A series of nanobody mutants against an aryl-sulfate sulfotransferase

The starting design was a 120-residue nanobody (VHH) that set all three CDR loops against an aryl-sulfate sulfotransferase from Alphaproteobacteria, possibly one domain of it.

Target: MKSPVVKRSIVIAGHKTSVSLEDAFWKALKEIAAARHVTLSDLVSTIDSERRHGNLSSAIRLFVLEHYRTGGAPASSSSGPEATERSPQSALRAS

Starting design: QVQLQESGGGLVQPGGSLRLSCAASGFTFSKKSMNWVRQAPEKGLEWVSAIIARSGGTYYKDSVKGRFTVSRDNAKNTLYLQMNSLKPEDAAQYYCAKINPFYPGYIEYRGQGTQVTVSS

The two are predicted to dock like this:
Amino acid sequence: MKSPVVKRSIVIAGHKTSVSLEDAFWKALKEIAAARHVTLSDLVSTIDSERRHGNLSSAIRLFVLEHYRTGGAPASSSSGPEATERSPQSALRAS
Amino acid sequence: QVQLQESGGGLVQPGGSLRLSCAASGFTFSKKSMNWVRQAPEKGLEWVSAIIARSGGTYYKDSVKGRFTVSRDNAKNTLYLQMNSLKPEDAAQYYCAKINPFYPGYIEYRGQGTQVTVSS
């Protein structure tokens, strides 16, 4: 299966931003946005503004990976932040 | 050290209005999407509204759409919720919250909350 990296433009807050992603990650990102009932640009805006390291394309790949590794929920037995409560985020309709 | 402090709750009659505020410190507020959640007595936490960092996109639970407006002032590190046409079912402790973008079922931070009471 070919998986070339494709450069794409996306608008965040009125500014064009470039991301370079394999098609599988781009499609997955769109699916996650749809499932969460948010626009693609709002999802990317969140990923971009909250990333700690790397470029945006890398942050998106890691976001997509983590989403599918956990089904969009943290691991059940460990590692959630100690101060974190279970959230009603599923009521956001972006489940 | 992260702190979120809600204020502006109180007692109102049905149809009344309140404006909640949440003062944030200890993190870069302007880079974080922020949320309002609420909890009625003997019920779980319920998500109410979100505002997205940078883009400013706003999102609402269906039952509050058209009545509630979320906003933020990044210069003041403050999140707001304007609540109009309040109903008895809106009575709850309201919290501002930073939710984990990777784990949307987890609240990373929230304040102590402010009580909204709607009496007939």
């Amino acid at each position: 299966m070919k998986s070339p990296v494709v450069k794409r433009s996306i608008v965040i807050a009125g500014h064009k931003t470039s991301v370079s992603l394999e098609d599988a990650f781009w499609k997955a990102l769109k699916e996650i946005a749809a499932a969460r009932h948010v626009t693609l640009s709002d999802l990317v805006s969140t990923i971009d503004s909250e990333r700690r390291h790397g470029n945006l394309s890398s942050a998106i790949r890691l976001f997509v990976l983590e989403h599918y590794r956990t089904g969009g929920a943290p691991a059940s037995s460990s590692s959630g932040p100690e101060a974190t409560e279970r959230s009603p985020q599923s009521a956001l309709r972006a489940s | 050290q992260v702190q979120l402090q809600e204020s502006g709750g109180g007692l109102v009659q049905p149809g009344g209005s309140l404006r909640l505020s949440c003062a944030a410190s200890g993190f870069t507020f302007s880079k974080k999407s922020m949320n309002w959640v609420r909890q009625a007595p003997e019920k779980g936490l319920e998500w109410v509204s979100a505002i997205i960092a940078r883009s400013g996109g706003t999102y609402y639970k269906d039952s509050v759409k058209g009545r509630f407006t979320v906003s933020r002032d990044n210069a003041k590190n403050t999140l707001y919720l304007q609540m109009n046409s309040l109903k008895p079912e809106d009575a709850a402790q309201y919290y501002c919250a930073k939710i984990n973008p990777f784990y949307p079922g987890y609240i990373e931070y929230r304040g102590q909350g402010t009580q909204v009471t709607v009496s007939s």

Residues are numbered sequentially along each chain, without an antibody scheme. Every structure and every change in binding was computed, and none was measured.

The binder's CDR2 gathered around Asp42 on a target helix. Ile52 lay against it, while Ser55 and Tyr59 hydrogen-bonded to it. Farther along that helix, binder Ser33 bonded to target Thr46, and binder Lys98 formed a salt bridge with target Glu50. CDR3 also covered target Arg36, Phe63 and Glu66 and reached the target's C-terminal tail. Each mutant was compared with the reference, the best design so far, which at first was this one.

Our model suggested that Tyr106Glu with Ile107Arg hindered recognition of the target. In CDR3, Tyr106 had rested on target Pro74, and Ile107 had grazed target Glu85 and Ser87. The mutant could not be placed reliably. Aromatic rings stack well on proline, so that loss may have mattered. The starting design remained the reference.

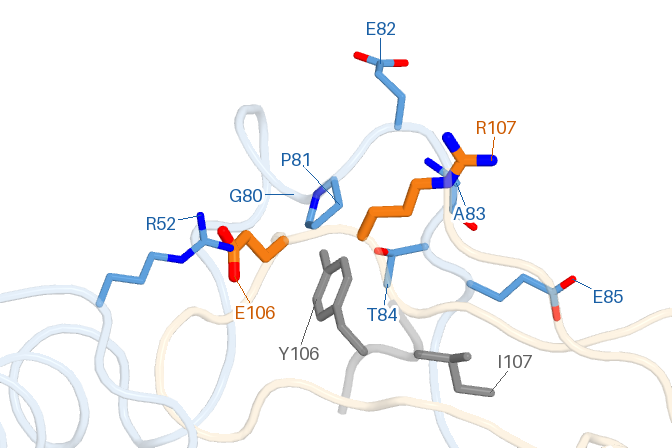
Tyr106Glu and Ile107Arg, laid onto the reference pose near target Pro81, Glu82 and Glu85, with old side chains gray, new ones orange and target residues blue. Here and below, any dashes link polar atoms that lie close in one sampled model; the description keeps to bonds found in a majority of the models.

Modeling suggested that, upon Tyr103Asn and Gly105Lys in CDR3, the binder gained affinity. Tyr103 had bonded to target Glu66 and lain against target Thr70, Ala73 and Pro74, whereas asparagine only brushed Thr70. Position 105 traded a backbone bond with target Ser87 for contact with target Ala91. The pose shifted, and binder Phe102 gained a backbone bond to target Arg36, so a better-seated loop may have outweighed the lost contacts. Both mutations were carried forward.

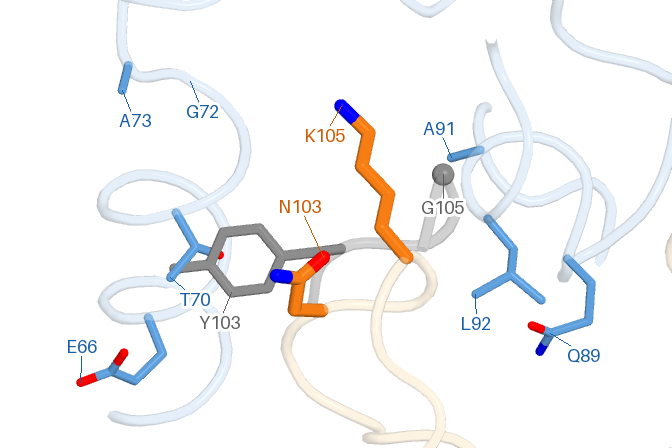
Tyr103Asn and Gly105Lys near target Glu66, Thr70, Ala91 and Leu92.

Predicted affinity with Lys31Ser and Tyr59Asn was severely compromised, and the pair was dropped. Lys31 in CDR1 had made a backbone bond to target Ser49. Binder Tyr59 had covered target Val38 and Pro88 while bonding to target Asp42 and the Thr39 backbone. No dependable pose emerged, but asparagine was probably too short to span those partners.

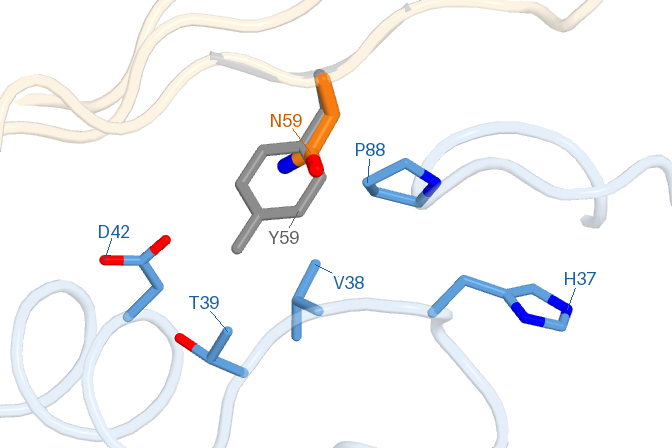
Tyr59Asn, laid onto the reference pose near target Val38, Thr39 and Asp42.

Computed binding by the Arg54Tyr and Tyr59Lys mutant trailed far behind the reference. These CDR2 mutations removed Arg54's salt bridge to target Asp48 and the ring that lay on target Val38. Lysine could in principle pair with target Asp42, but the model found no convincing complex.

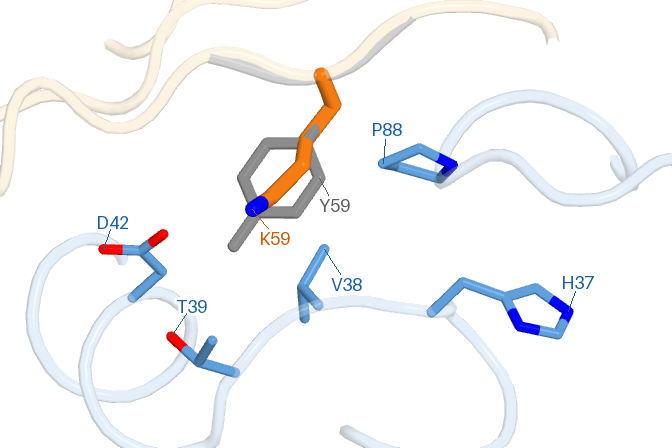
Tyr59Lys, laid onto the reference pose near target Val38, Thr39 and Asp42.

Our model suggested that Ile52Asn with Pro104Trp greatly hindered recognition. Binder Ile52 had leaned on target Asp42, and binder Pro104 on target Arg36. The mutant's placement was uncertain. Lost nonpolar contact in CDR2 or a bulky ring replacing CDR3's rigid proline could have been responsible.

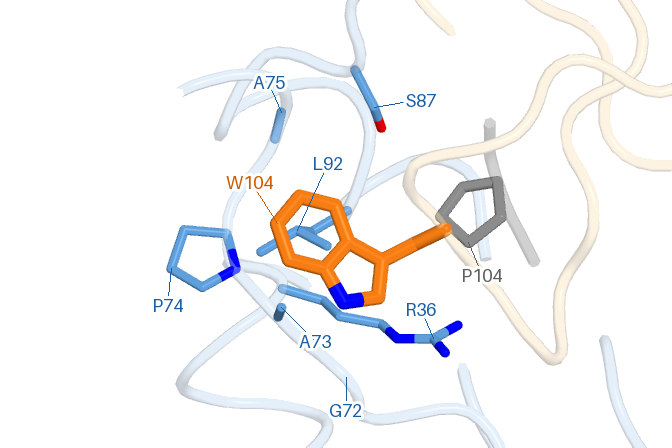
Pro104Trp near target Arg36, Pro74 and Leu92.

Upon Ser55Asn and Lys98Leu, the binder was predicted to lose much of its affinity. Its Ser55 had bonded to target Asp42 and its Lys98 had paired with target Glu50, and the mutant had no trustworthy pose. Leucine cannot balance an acid's charge, and asparagine may have fitted poorly where a small hydroxyl had sat.

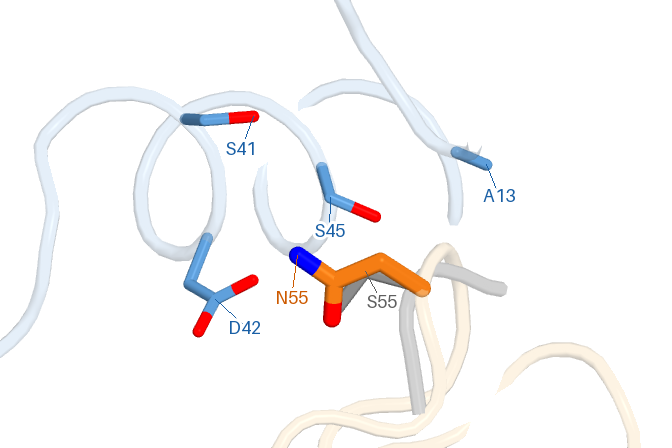
Ser55Asn, laid onto the reference pose near target Ser41, Asp42 and Ser45.

Modeled affinity with Tyr59Trp and Pro101Gln was compromised. The tryptophan kept contact with target Val38 and a bond to target Asp42, but lost the bond to the target's Thr39 backbone. In CDR3, glutamine added a bond to target Glu50 and touched target Phe63, while the loop let go of target Ala91 and Leu92. The losses apparently outweighed the gains, and the reference stood.

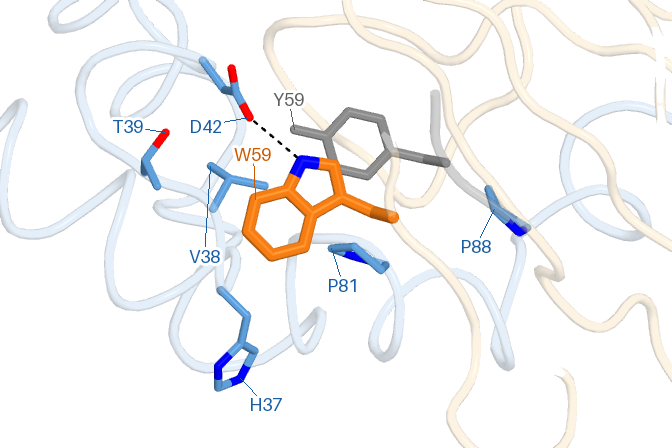
Tyr59Trp near target Val38, Thr39 and Asp42.

Predicted binding by the Tyr59His and Lys105Tyr mutant fell far short of the reference. Binder Lys105 had lain against target Ala91, and the new contacts could not be established. Histidine is aromatic but shorter than tyrosine, so it may have failed to bridge target Thr39 and Asp42.

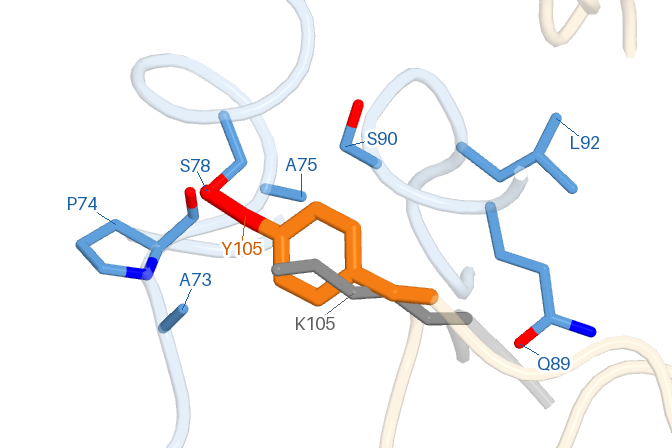
Lys105Tyr near target Pro74, Gln89 and Leu92.

Our model suggested that Tyr59Pro with Ile107Val sharply hindered recognition, leaving no credible pose. Valine shortened a side chain that had rested on target Leu92. Proline removed the ring and hydroxyl that had met target Val38, Thr39 and Asp42, and may also have distorted the binder's strand.

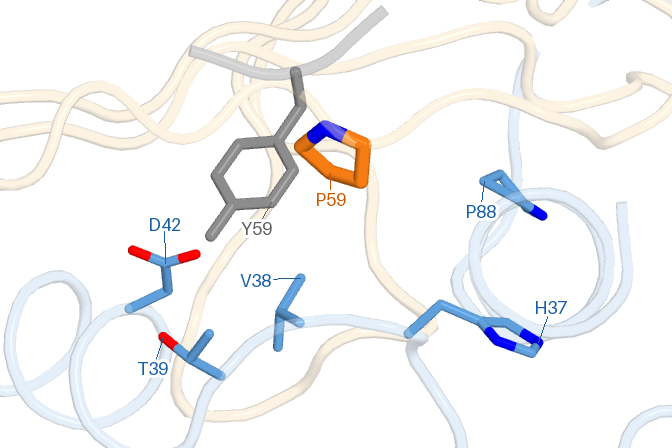
Tyr59Pro, laid onto the reference pose near target Val38, Thr39 and Asp42.

Modeling suggested that, upon Lys32Ser and Lys105Gly, the binder lost affinity. Lys32 in CDR1 had lain against target Glu50, which serine scarcely reached, and glycine gave up the contact with target Ala91. Binder Phe102 also lost its backbone bond to target Arg36. Less positive charge beside the acid, or a looser CDR3, could explain the result. Both lysines stayed.

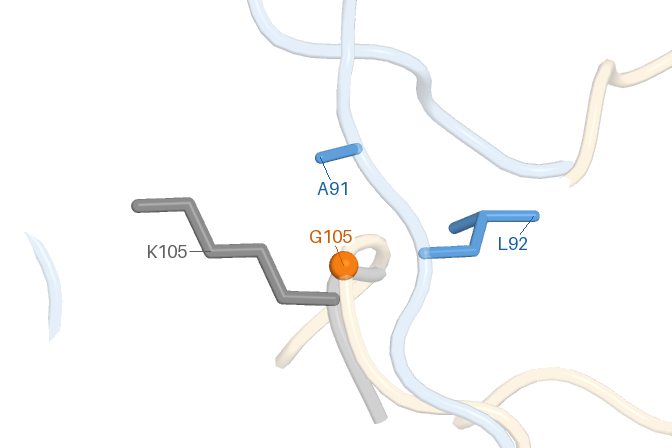
Lys105Gly near target Ala91 and Leu92.

Predicted affinity with Ser33Thr and Arg54Gly was improved. In CDR1, threonine kept the bond to target Thr46 and added a backbone bond to target Glu50. In CDR2, glycine surrendered the salt bridge to target Asp48 and only skimmed target Ala13, Ser45 and Ser49. Threonine's branching may have steadied its loop, or glycine may have let the binder settle into its shifted pose. This mutant became the reference.

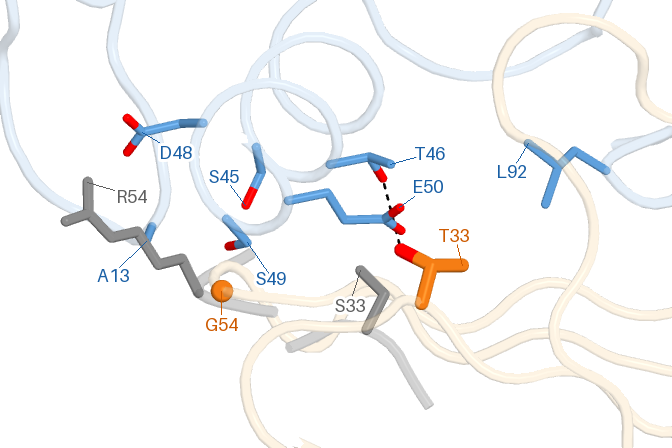
Ser33Thr and Arg54Gly near target Ser45, Thr46, Asp48 and Glu50.

Computed binding by the Ala50Lys and Pro101Lys mutant surpassed that of the reference. Position 50 in CDR2 merely exchanged a light touch on target Leu92 for one on target Val38. Binder Lys101 kept the backbone bond to target Arg36 and now lay against target Glu50 and Phe63. A long, positively tipped chain plausibly suited that mix of acid and ring, though neither mutation was tested alone. Both were carried forward.

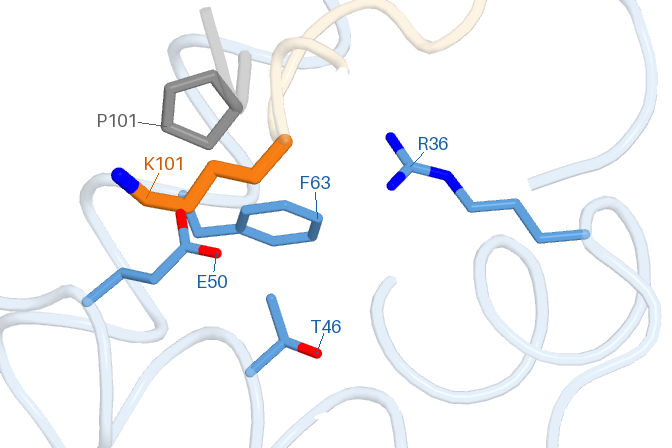
Pro101Lys near target Arg36, Thr46, Glu50 and Phe63.

Our model suggested that Ser55Trp with Lys105Leu strongly hindered recognition. Binder Lys105 by then had no stable partner, whereas binder Ser55 bonded to target Asp42 and made a backbone bond to target Ser45. The mutant could not be positioned with confidence, perhaps because tryptophan crowded the helix.

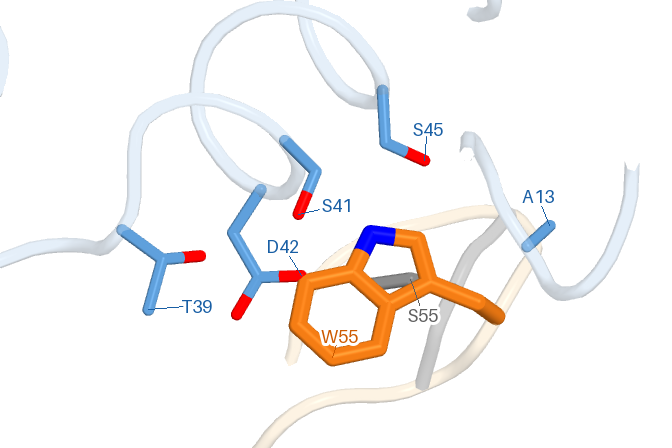
Ser55Trp, laid onto the reference pose near target Ala13, Asp42 and Ser45.

Upon Ser55Phe and Lys105Glu, the binder lost much of its modeled affinity. The phenylalanine kept neither bond to target Asp42 or Ser45, and the glutamate only grazed target Arg93. In the shifted pose, new backbone bonds from binder Lys31 to target Ser49 and from binder Gly57 to target Asp42 apparently did not compensate.

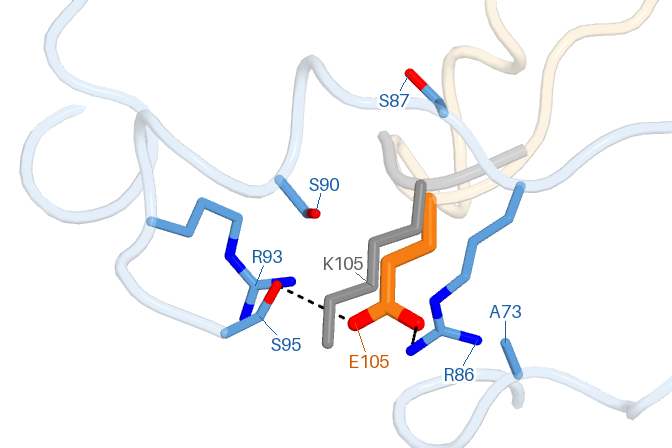
Lys105Glu, with the reference binder laid onto the new pose, near target Arg86, Ser90 and Arg93.

Predicted affinity with Lys31Thr and Phe102Ala was essentially unaltered. The threonine sat more firmly on target Ser49 than lysine had. Alanine kept the backbone bonds to target Arg36 and His67 and still touched target Phe63 and Glu66, suggesting that this CDR3 position depended little on its ring. The reference was kept.

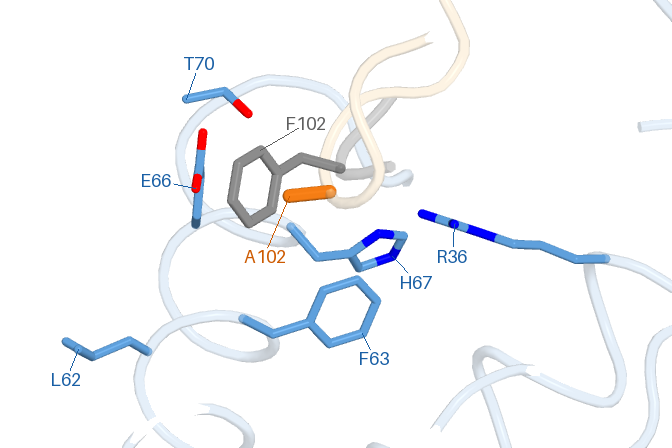
Phe102Ala near target Arg36, Phe63, Glu66 and His67.

Modeled binding by the Lys31Ala and Tyr59Ile mutant lagged far behind the reference, and its pose was unresolved. Binder Lys31 had only brushed target Ser49 and Glu50, making position 59 the likelier cause. Isoleucine offers nonpolar surface for target Val38 but no hydroxyl for target Thr39 or Asp42.

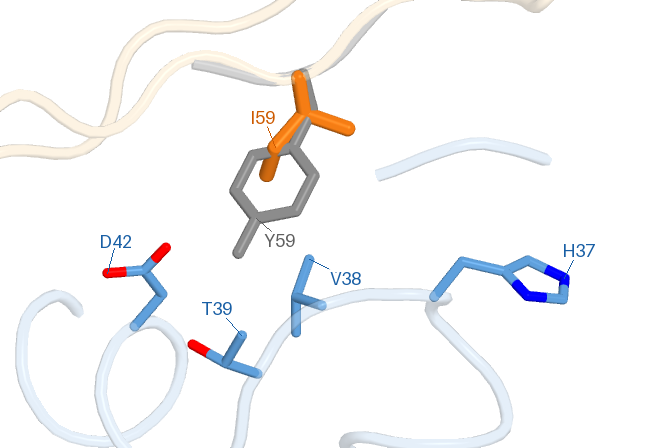
Tyr59Ile, laid onto the reference pose near target Val38, Thr39 and Asp42.

Our model suggested that Ser55Tyr with Tyr106Glu severely hindered recognition. Binder Tyr106 had made only glancing contact with target Arg86, while binder Ser55 had held target Asp42 and Ser45. No reliable complex emerged, but tyrosine probably carried its hydroxyl too far out to replace serine's.

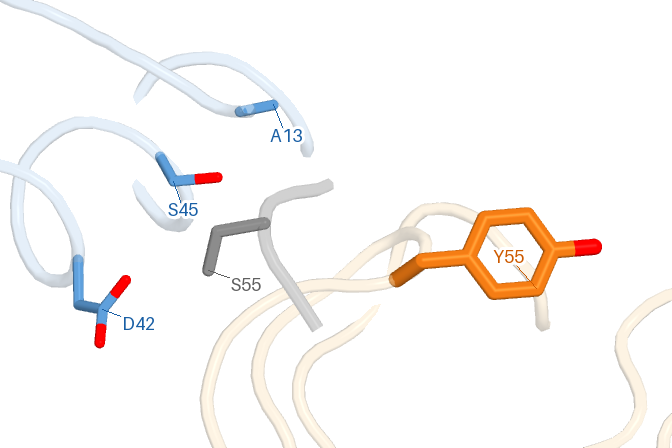
Ser55Tyr, laid onto the reference pose near target Ala13, Asp42 and Ser45.

The best design overall carried Ser33Thr, Ala50Lys, Arg54Gly, Pro101Lys, Tyr103Asn and Gly105Lys. It was predicted to bind far better than the starting design, with a confidently modeled interface.

Final design: QVQLQESGGGLVQPGGSLRLSCAASGFTFSKKTMNWVRQAPEKGLEWVSKIIAGSGGTYYKDSVKGRFTVSRDNAKNTLYLQMNSLKPEDAAQYYCAKINKFNPKYIEYRGQGTQVTVSS

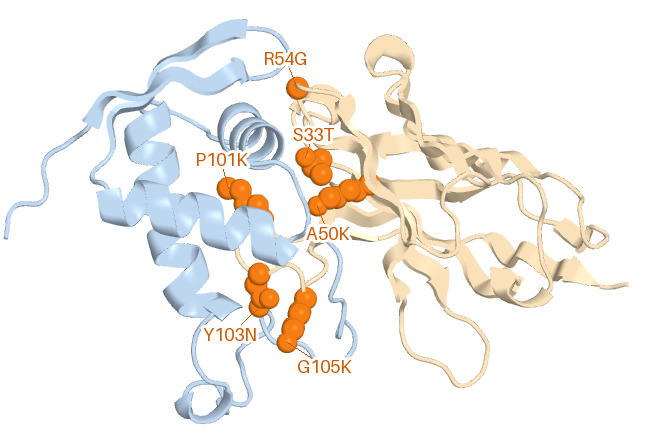
The whole final complex, with the target pale blue, the binder pale orange and side chains that differ from the start as orange spheres.

The predictions favored a binder that satisfied two acids on one target helix. Around target Asp42, they favored tyrosine at binder position 59, a small serine at 55 and nonpolar Ile52 alongside. Around target Glu50, they favored lysines at binder positions 32, 98 and 101, with Thr33 bonding to target Thr46. CDR3 held target Arg36 and His67 largely through backbone bonds, with binder Pro104 against Arg36, and large rings at 102 and 103 appeared dispensable.

The changes to avoid were replacing binder Tyr59, enlarging Ser55, removing the lysines beside target Glu50, and placing tryptophan at 104 or glutamate at 106. All mutations came in pairs, so these preferences are inferences, firmest at binder positions 55 and 59, where every substitution tried came with weaker predicted binding.